The target is a 4Fe-4S domain-containing protein from Thermodesulfobacteriota.

Target sequence: MSFLRPDFKLEPASCYVDARCPRYKAVIPAEKDLSPLIPYLNAEARVVFYDPDEPVIIFRFEGKKVAVRSGDVRISDLSDIEEGRRVKEKLEKFLEELWKRREEIKPRYEPRQLPPALEIYKLLPGTNCGKCGEPSCLALATRLSTGEADPRACLPLYEEAIFQENRLILEKKLTGA

Starting binder sequence: MTLEELIEKYSKKLEEPIDYLEKSSDFDGSWKSYFERQDNYNSALYDVAVIHSEFIKELKELLSQ

In silico complex, binder last:
Amino acid sequence: MSFLRPDFKLEPASCYVDARCPRYKAVIPAEKDLSPLIPYLNAEARVVFYDPDEPVIIFRFEGKKVAVRSGDVRISDLSDIEEGRRVKEKLEKFLEELWKRREEIKPRYEPRQLPPALEIYKLLPGTNCGKCGEPSCLALATRLSTGEADPRACLPLYEEAIFQENRLILEKKLTGA
Amino acid sequence: MTLEELIEKYSKKLEEPIDYLEKSSDFDGSWKSYFERQDNYNSALYDVAVIHSEFIKELKELLSQ
Repeated sequence: MSFLRPDFKLEPASCYVDARCPRYKAVIPAEKDLSPLIPYLNAEARVVFYDPDEPVIIFRFEGKKVAVRSGDVRISDLSDIEEGRRVKEKLEKFLEELWKRREEIKPRYEPRQLPPALEIYKLLPGTNCGKCGEPSCLALATRLSTGEADPRACLPLYEEAIFQENRLILEKKLTGA
Repeated sequence: MTLEELIEKYSKKLEEPIDYLEKSSDFDGSWKSYFERQDNYNSALYDVAVIHSEFIKELKELLSQ
């Protein structure tokens, strides 16, 4: 049985370039209570934010930001309804598989949030060497702050002893451990 | 291109992302802020980072003449 209802609508998203960017978000009602999935998502997904009291978890999935609440899911940054259907189908399969193997997963209940980009930036080397593929360390920090990048992309942070303390602090902040 | 022209070029490029960052400083920490507003804030900050990197590259090229 599916976790999500078959039909959903797109809503306009805001973006900083102008108030009516050509991006959408989806709000998809749940077929059944999603709350039992959330601690397992907190353990397994690329988590951006988790508030256990709401409850709500936000994570990266298929290049999108997904919010899972007890009664619905929300998917950000959609171009059109076709993309929305594709991401929804993949999300349904992911949730079903997660639920099937939940007994193999230790659920995590601690609140989580990724740190602001400038907090992350202070922990990076600041050399702008470009080895991570971003044009600067600040650019990398913005990607880390949204869950779109992995700190291992910053090779000096992992290869040079002078940065070891910052690396350990950053890893703790990004994983919530 | 003169140094003054280079500075003006990149000052203009920075206007839109910086205007957004100044106006969006009230981030309330709610889940809706993390779902929607954080992406916009980070996109503006990313653009500042890219524009700055481009400016430094072009400045180095200008100074090597």

Every structure here is computed, and every outcome comes from comparing how a model rates the predicted interfaces, with nothing measured.

## Trial 1: Positions 27 and 28

We begin with F27->Y + D28->Q in the binder's loop, and by the model the result is more likely to bind. Neither old residue keeps a steady hold on the target. Now Q28 rests against target P116, while Y27 grazes target P116 and S145. Elsewhere, binder Q38 gains a hydrogen bond to target K65, and binder N42 loses one to the backbone of target T142. Engaging the loop plausibly helps, though we can't divide the credit. Both swaps enter the parent sequence, the best design so far, on which we build.

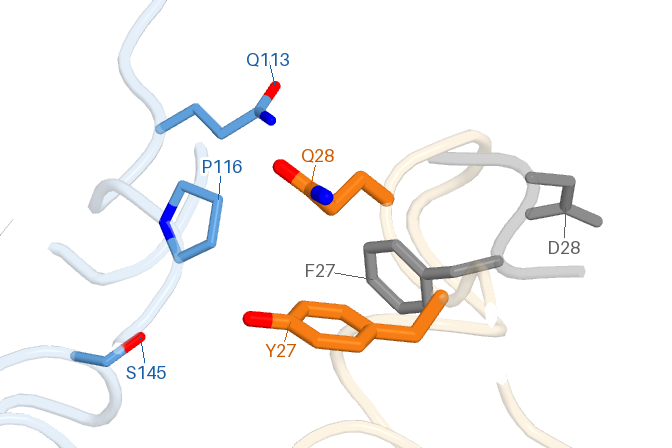
F27->Y + D28->Q near target Q113, P116 and S145, with the old binder laid onto the new pose, old side chains gray, new ones orange and target residues blue. The close-ups each come from a single predicted structure, whose polar contacts are dashed; the text counts only contacts that most of the models share.

## Trial 2: Positions 20 and 34

Next, Y20->L + Y34->H, in the first and second helices respectively, scores below the parent sequence. Leucine still meets target Y16, although binder P17 and A44 lose touch with it. Histidine still lies against target F49 and Q113, but lacks the tyrosine's hydrogen bond to Q113. Perhaps the smaller ring can't reach, but either swap could be responsible.

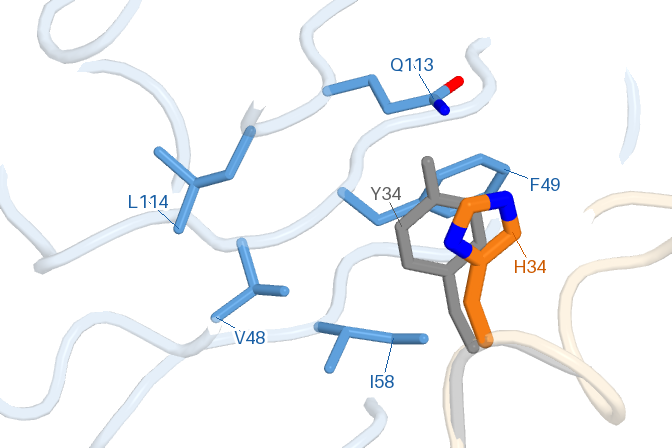
Y34->H beside target V48, F49 and Q113.

## Trial 3: Position 45

With L45->Y, in the second helix, the model finds binding less likely. Leucine nestles among target L118, L138 and T142, whereas tyrosine keeps only L118. A broad ring with a polar tip seems to fit this largely nonpolar patch less well than a branched hydrocarbon.

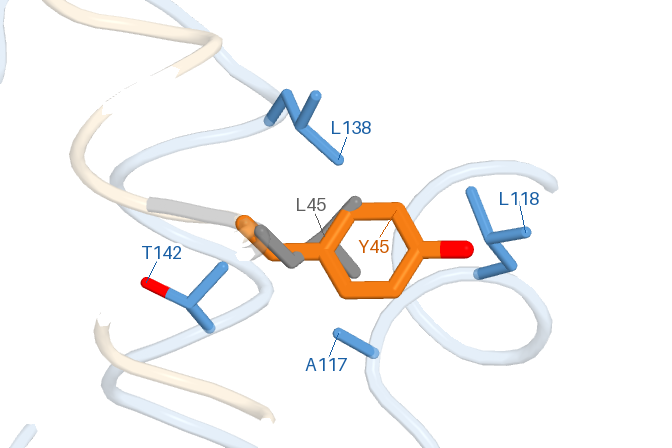
L45->Y with target L118, L138 and T142.

## Trial 4: Positions 28 and 56

The pair Q28->E + I56->K scores below the parent sequence. In the loop, glutamate gives up glutamine's contact with target P116, even though binder Y27 settles against that proline and hydrogen bonds to target S145. Position 56, late in the second helix, has no lasting target contact either way. A charge may be unwelcome beside the proline, but we can't rule out a cost from the lysine.

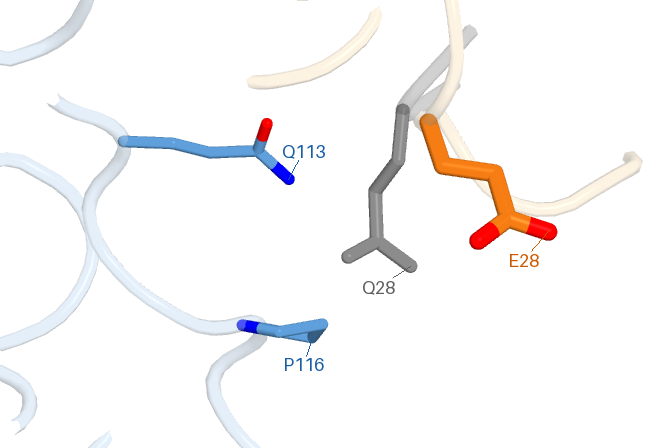
Q28->E near target Q113 and P116.

## Trial 5: Position 35

Now take F35->M in the second helix, which scores about level with the parent sequence. Phenylalanine spreads across target K65, V66, A67, R74, I75 and S76. Methionine keeps K65, A67 and R74 and adds I58, so a flexible nonpolar chain can apparently stand in for the ring. With no gain, F35 stays.

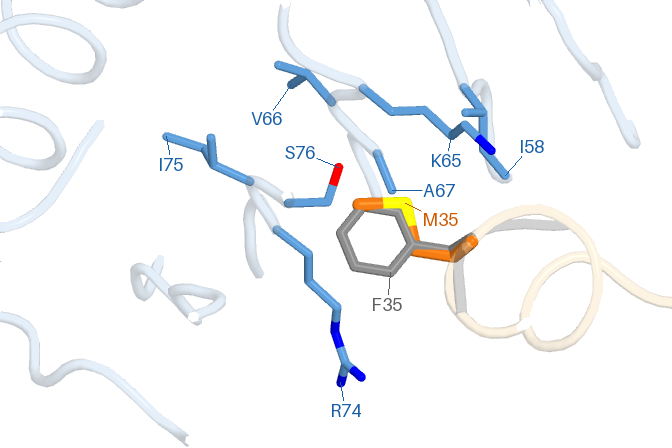
F35->M among target I58, K65, A67 and R74.

## Trial 6: Positions 35 and 46

Combining F35->Y + Y46->F makes the design far less likely to bind, by the model. We add a hydroxyl at one site and remove one further along the helix, and the whole pose shifts. Y35 leaves the old site for target V48, F49 and I58, and binder W31 parts from target E54, V56 and R69. F46 keeps its packing but cannot hydrogen bond to target E134. Either change, or both, could be behind the drop.

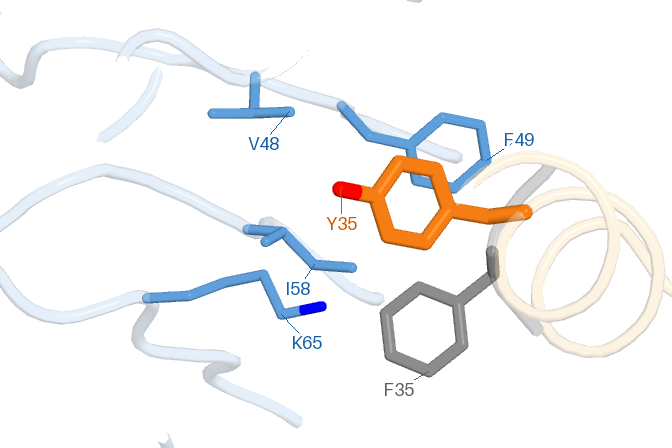
F35->Y with target V48, F49, I58 and K65, the old binder laid onto the new pose.

## Trial 7: Position 38

A single swap in the second helix, Q38->E, scores far below the parent sequence. Glutamine hydrogen bonds to target K65 and the backbone of S145, and leans on T146. Glutamate holds none of them steadily. You might expect an acid to suit a nearby lysine, but an amide can donate hydrogen bonds as well as accept them, and that may be what this site needs.

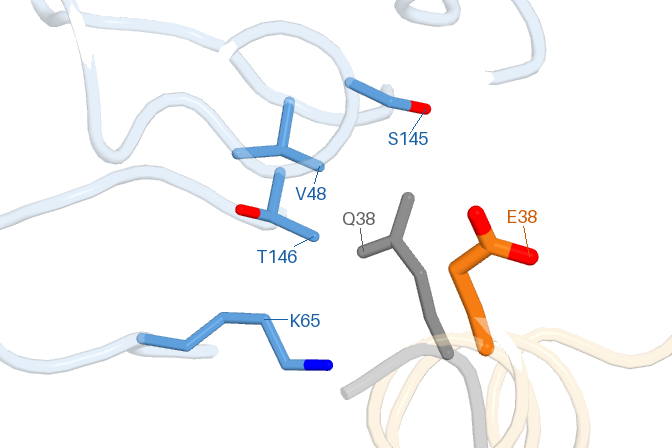
Q38->E beside target K65, S145 and T146.

## Trial 8: Positions 39 and 44

After D39->E + A44->R, the model rates binding as far less likely. In the parent's second helix, D39 forms salt bridges with target R60 and K65, and little A44 sits against target Y16. The variant can't be placed reliably on the target, so we have no new contacts to read. Crowding by the longer side chains is only a guess.

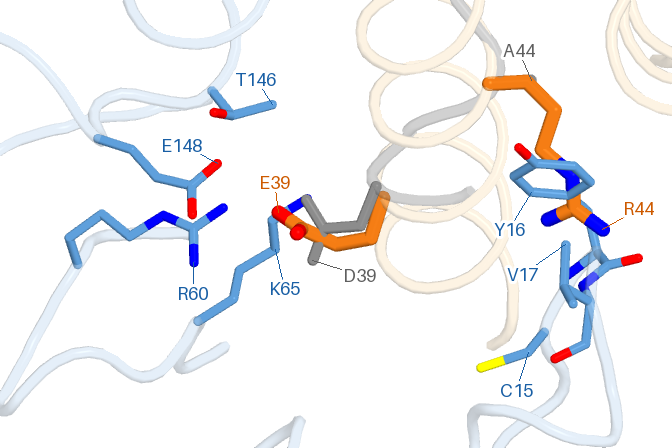
D39->E + A44->R laid onto the earlier design's pose, near target Y16, R60 and K65.

## Trial 9: Positions 39 and 44

The related pair D39->E + A44->M lands far below the parent sequence. E39 keeps the salt bridge to target K65, loses R60, and comes close to the negative charge of target D77. M44 only skims target Y16 and V17, while binder E16, P17 and Y20 all come away from target Y16. Extra length may spoil the charge pairing at one site and push the first helix away at the other.

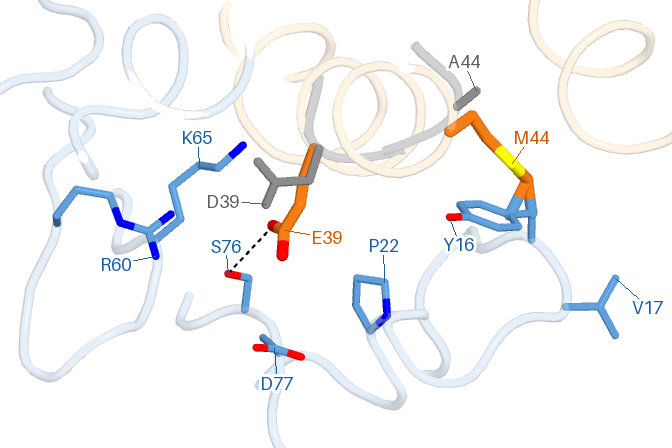
D39->E + A44->M with target Y16, R60, K65 and D77.

## Trial 10: Position 45

For L45->Q, binding is less likely in the model's view. Leucine's snug contact with target L118, L138 and T142 gives way to a light brush with A117 and T142. Glutamine is of similar size, so its polarity is the likelier problem.

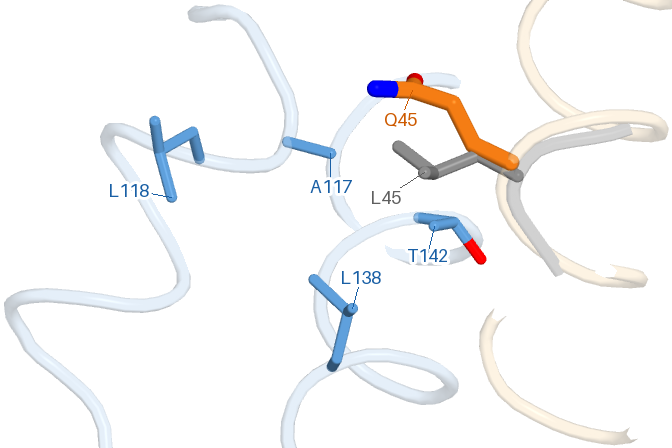
L45->Q near target A117, L118, L138 and T142.

## Trial 11: Positions 38 and 46

Here Q38->L + Y46->V scores below the parent sequence. Leucine still touches target T146, but its side chain can't make glutamine's hydrogen bonds. Valine keeps target A139 and T142, while losing R143 and the hydrogen bond to E134. Both swaps strip away polar interactions, which probably contributes.

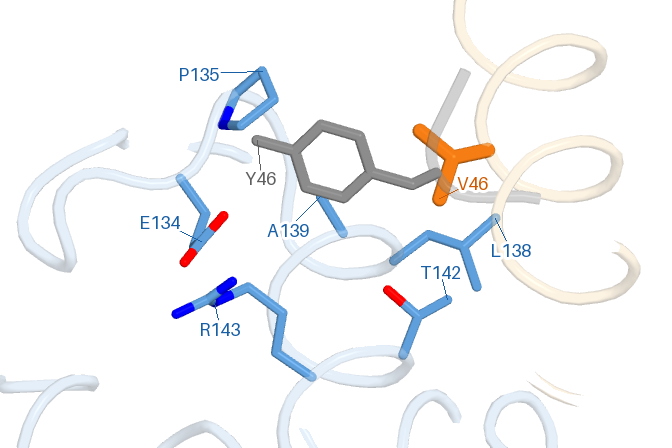
Y46->V among target E134, A139, T142 and R143.

## Trial 12: Positions 42 and 49

A design carrying N42->L + A49->M is far less likely to bind, by the model. Locally, little looks amiss on the second helix: L42 keeps target T146 and adds T142, and M49 meets target L138 and A139 as alanine does. But binder L45, lying between them, loses target L118 and L138. The added bulk may be levering it off its patch.

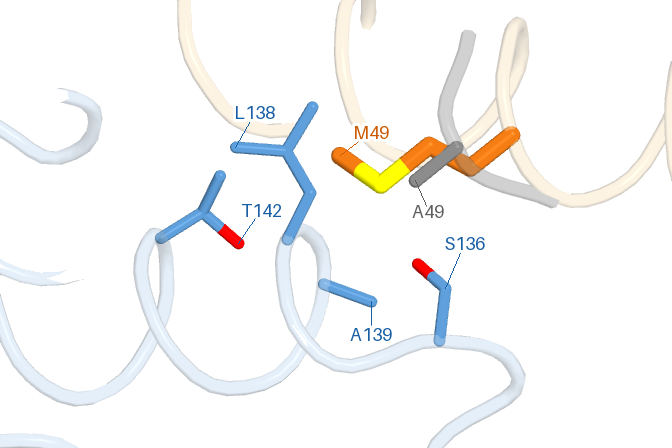
A49->M beside target L138, A139 and T142.

## Trial 13: Position 20

Back on the first helix, Y20->E scores above the parent sequence. Tyrosine and glutamate both lie against target Y16, so the contacts don't explain the gain. We can say that the model doesn't need an aromatic ring here. E20 joins the parent sequence.

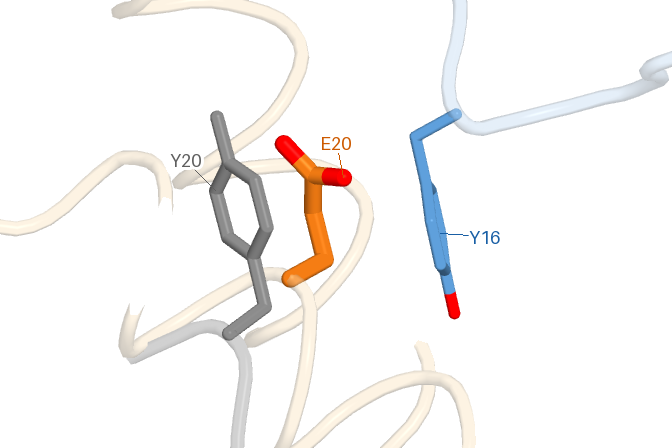
Y20->E next to target Y16.

## Trial 14: Positions 28 and 34

With Q28->T + Y34->N, the design scores below the parent sequence. Threonine lets go of target P116 and only grazes Q113. Asparagine retains target F49 and the hydrogen bonds to K65 and Q113, but loses V48 and the bond to the L114 backbone. Both side chains are shorter, and lost reach is a reasonable reading.

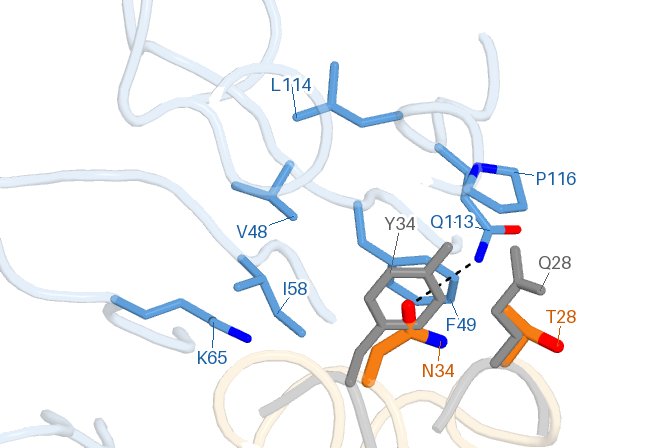
Q28->T + Y34->N with target V48, F49, Q113, L114 and P116.

## Trial 15: Positions 19 and 43

The model judges D19->E + S43->N more likely to bind. Position 19, on the first helix, makes no steady target contact before or after. On the second, N43 keeps serine's contact with target Y16 and adds a hydrogen bond to target R143, while binder N42 picks up target T142. The longer amide is a tempting explanation, although this trial doesn't isolate it. Both swaps pass into the parent sequence.

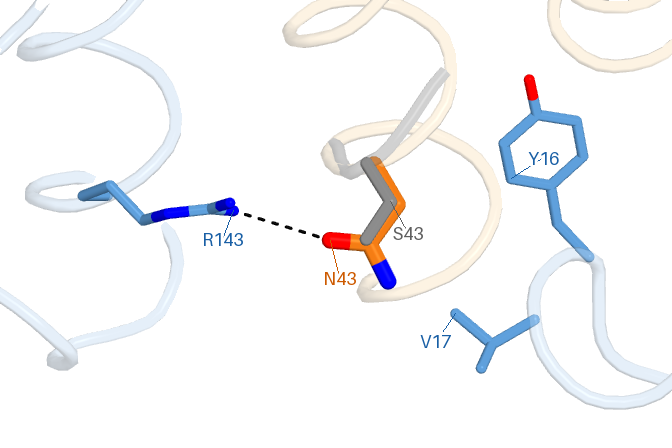
S43->N with target Y16, V17 and R143.

## Trial 16: Position 45

The swap L45->A scores far below the parent sequence. In this parent, leucine rests on target L138 and T142. Alanine scarcely reaches T142, and binder N42 loses that threonine too. A methyl group seems too small to cover the patch.

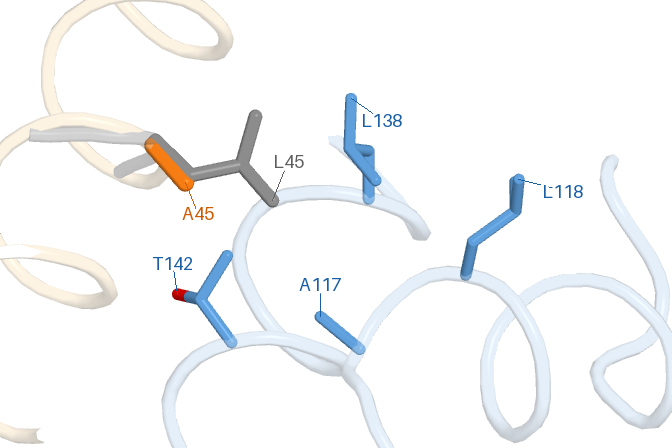
L45->A near target L138 and T142.

## Trial 17: Position 45

At the same spot, L45->E leaves the design far less likely to bind, by the model. Glutamate keeps target T142 but loses L138. Further off, binder Y34 and Q38 lose their hydrogen bonds to the backbones of target L114 and S145, respectively. A charge against nonpolar surface is probably costly, which fits the milder drop with neutral glutamine.

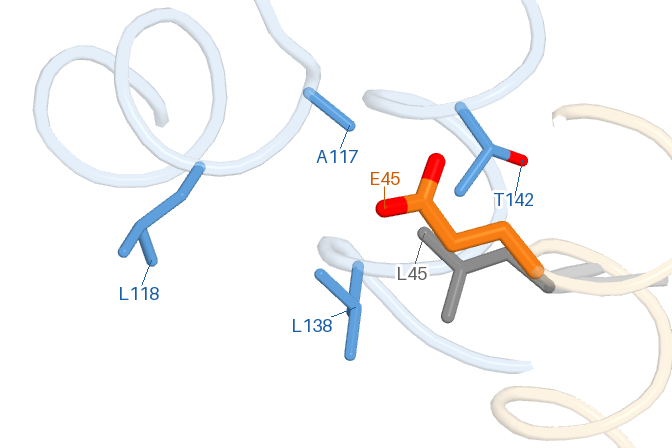
L45->E beside target L118, L138 and T142.

## Trial 18: Positions 39 and 40

Together, D39->E + N40->T score far below the parent sequence. This time E39 preserves the salt bridges to target R60 and K65. N40 hydrogen bonds to the backbone of target S14 and Y16 and lies along C15 and Y16, whereas T40 merely brushes S14. Binder N43 also slips off target Y16. Losing the asparagine's network looks important, but D39->E is never tried alone, so its share stays uncertain.

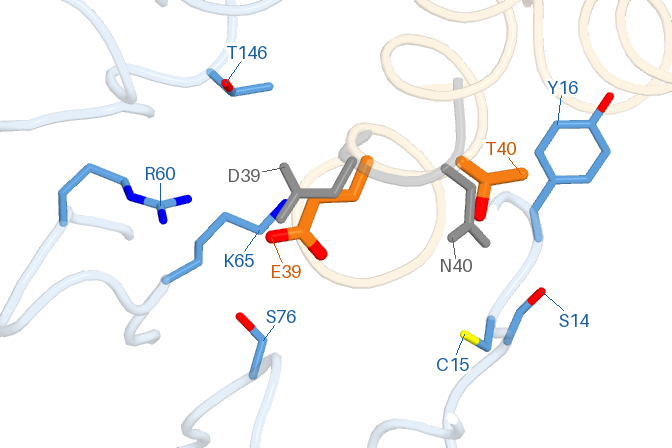
D39->E + N40->T among target S14, C15, Y16, R60 and K65.

## What this target wants

The best design comes from trial 15 and carries D19->E + Y20->E + F27->Y + D28->Q + S43->N. It scores far above the start, with a confidently predicted interface.

Final binder sequence: MTLEELIEKYSKKLEEPIEELEKSSDYQGSWKSYFERQDNYNNALYDVAVIHSEFIKELKELLSQ

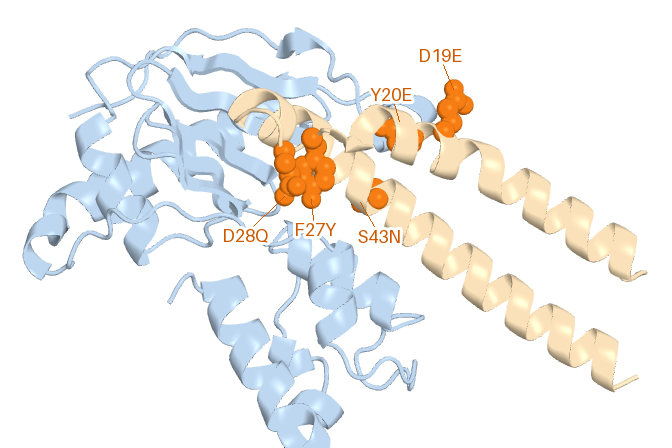
The whole final complex, with the target pale blue, the binder pale orange and side chains that differ from the start as orange spheres.

The predictions favor an interface carried by the binder's second helix. At one end, W31, Y34 and F35 cover the target's strands around F49, K65 and R74, and methionine is tolerated at 35. Toward the other end, binder position 45 prefers leucine against target L138 and T142. Tyrosine and glutamine score lower there, and alanine and glutamate far lower.

The polar contacts appear to depend on both reach and chemistry. The clearest case is binder Q38, where an amide is strongly favored over an acid. On the evidence of paired swaps, the model also favors D39 facing target R60 and K65, N40 along the target backbone at S14 and Y16, N43 reaching target R143, and Y46 bonding to target E134. Outside that helix, it prefers glutamate to tyrosine at binder position 20 and seems to like Q28 against target P116.

So the predictions argue against acids at binder positions 38 and 45. More tentatively, they discourage shortening 28 or 34, adding a hydroxyl at 35, and adding bulk at 39, 42, 44 or 49, where compact side chains may let their neighbors reach the target.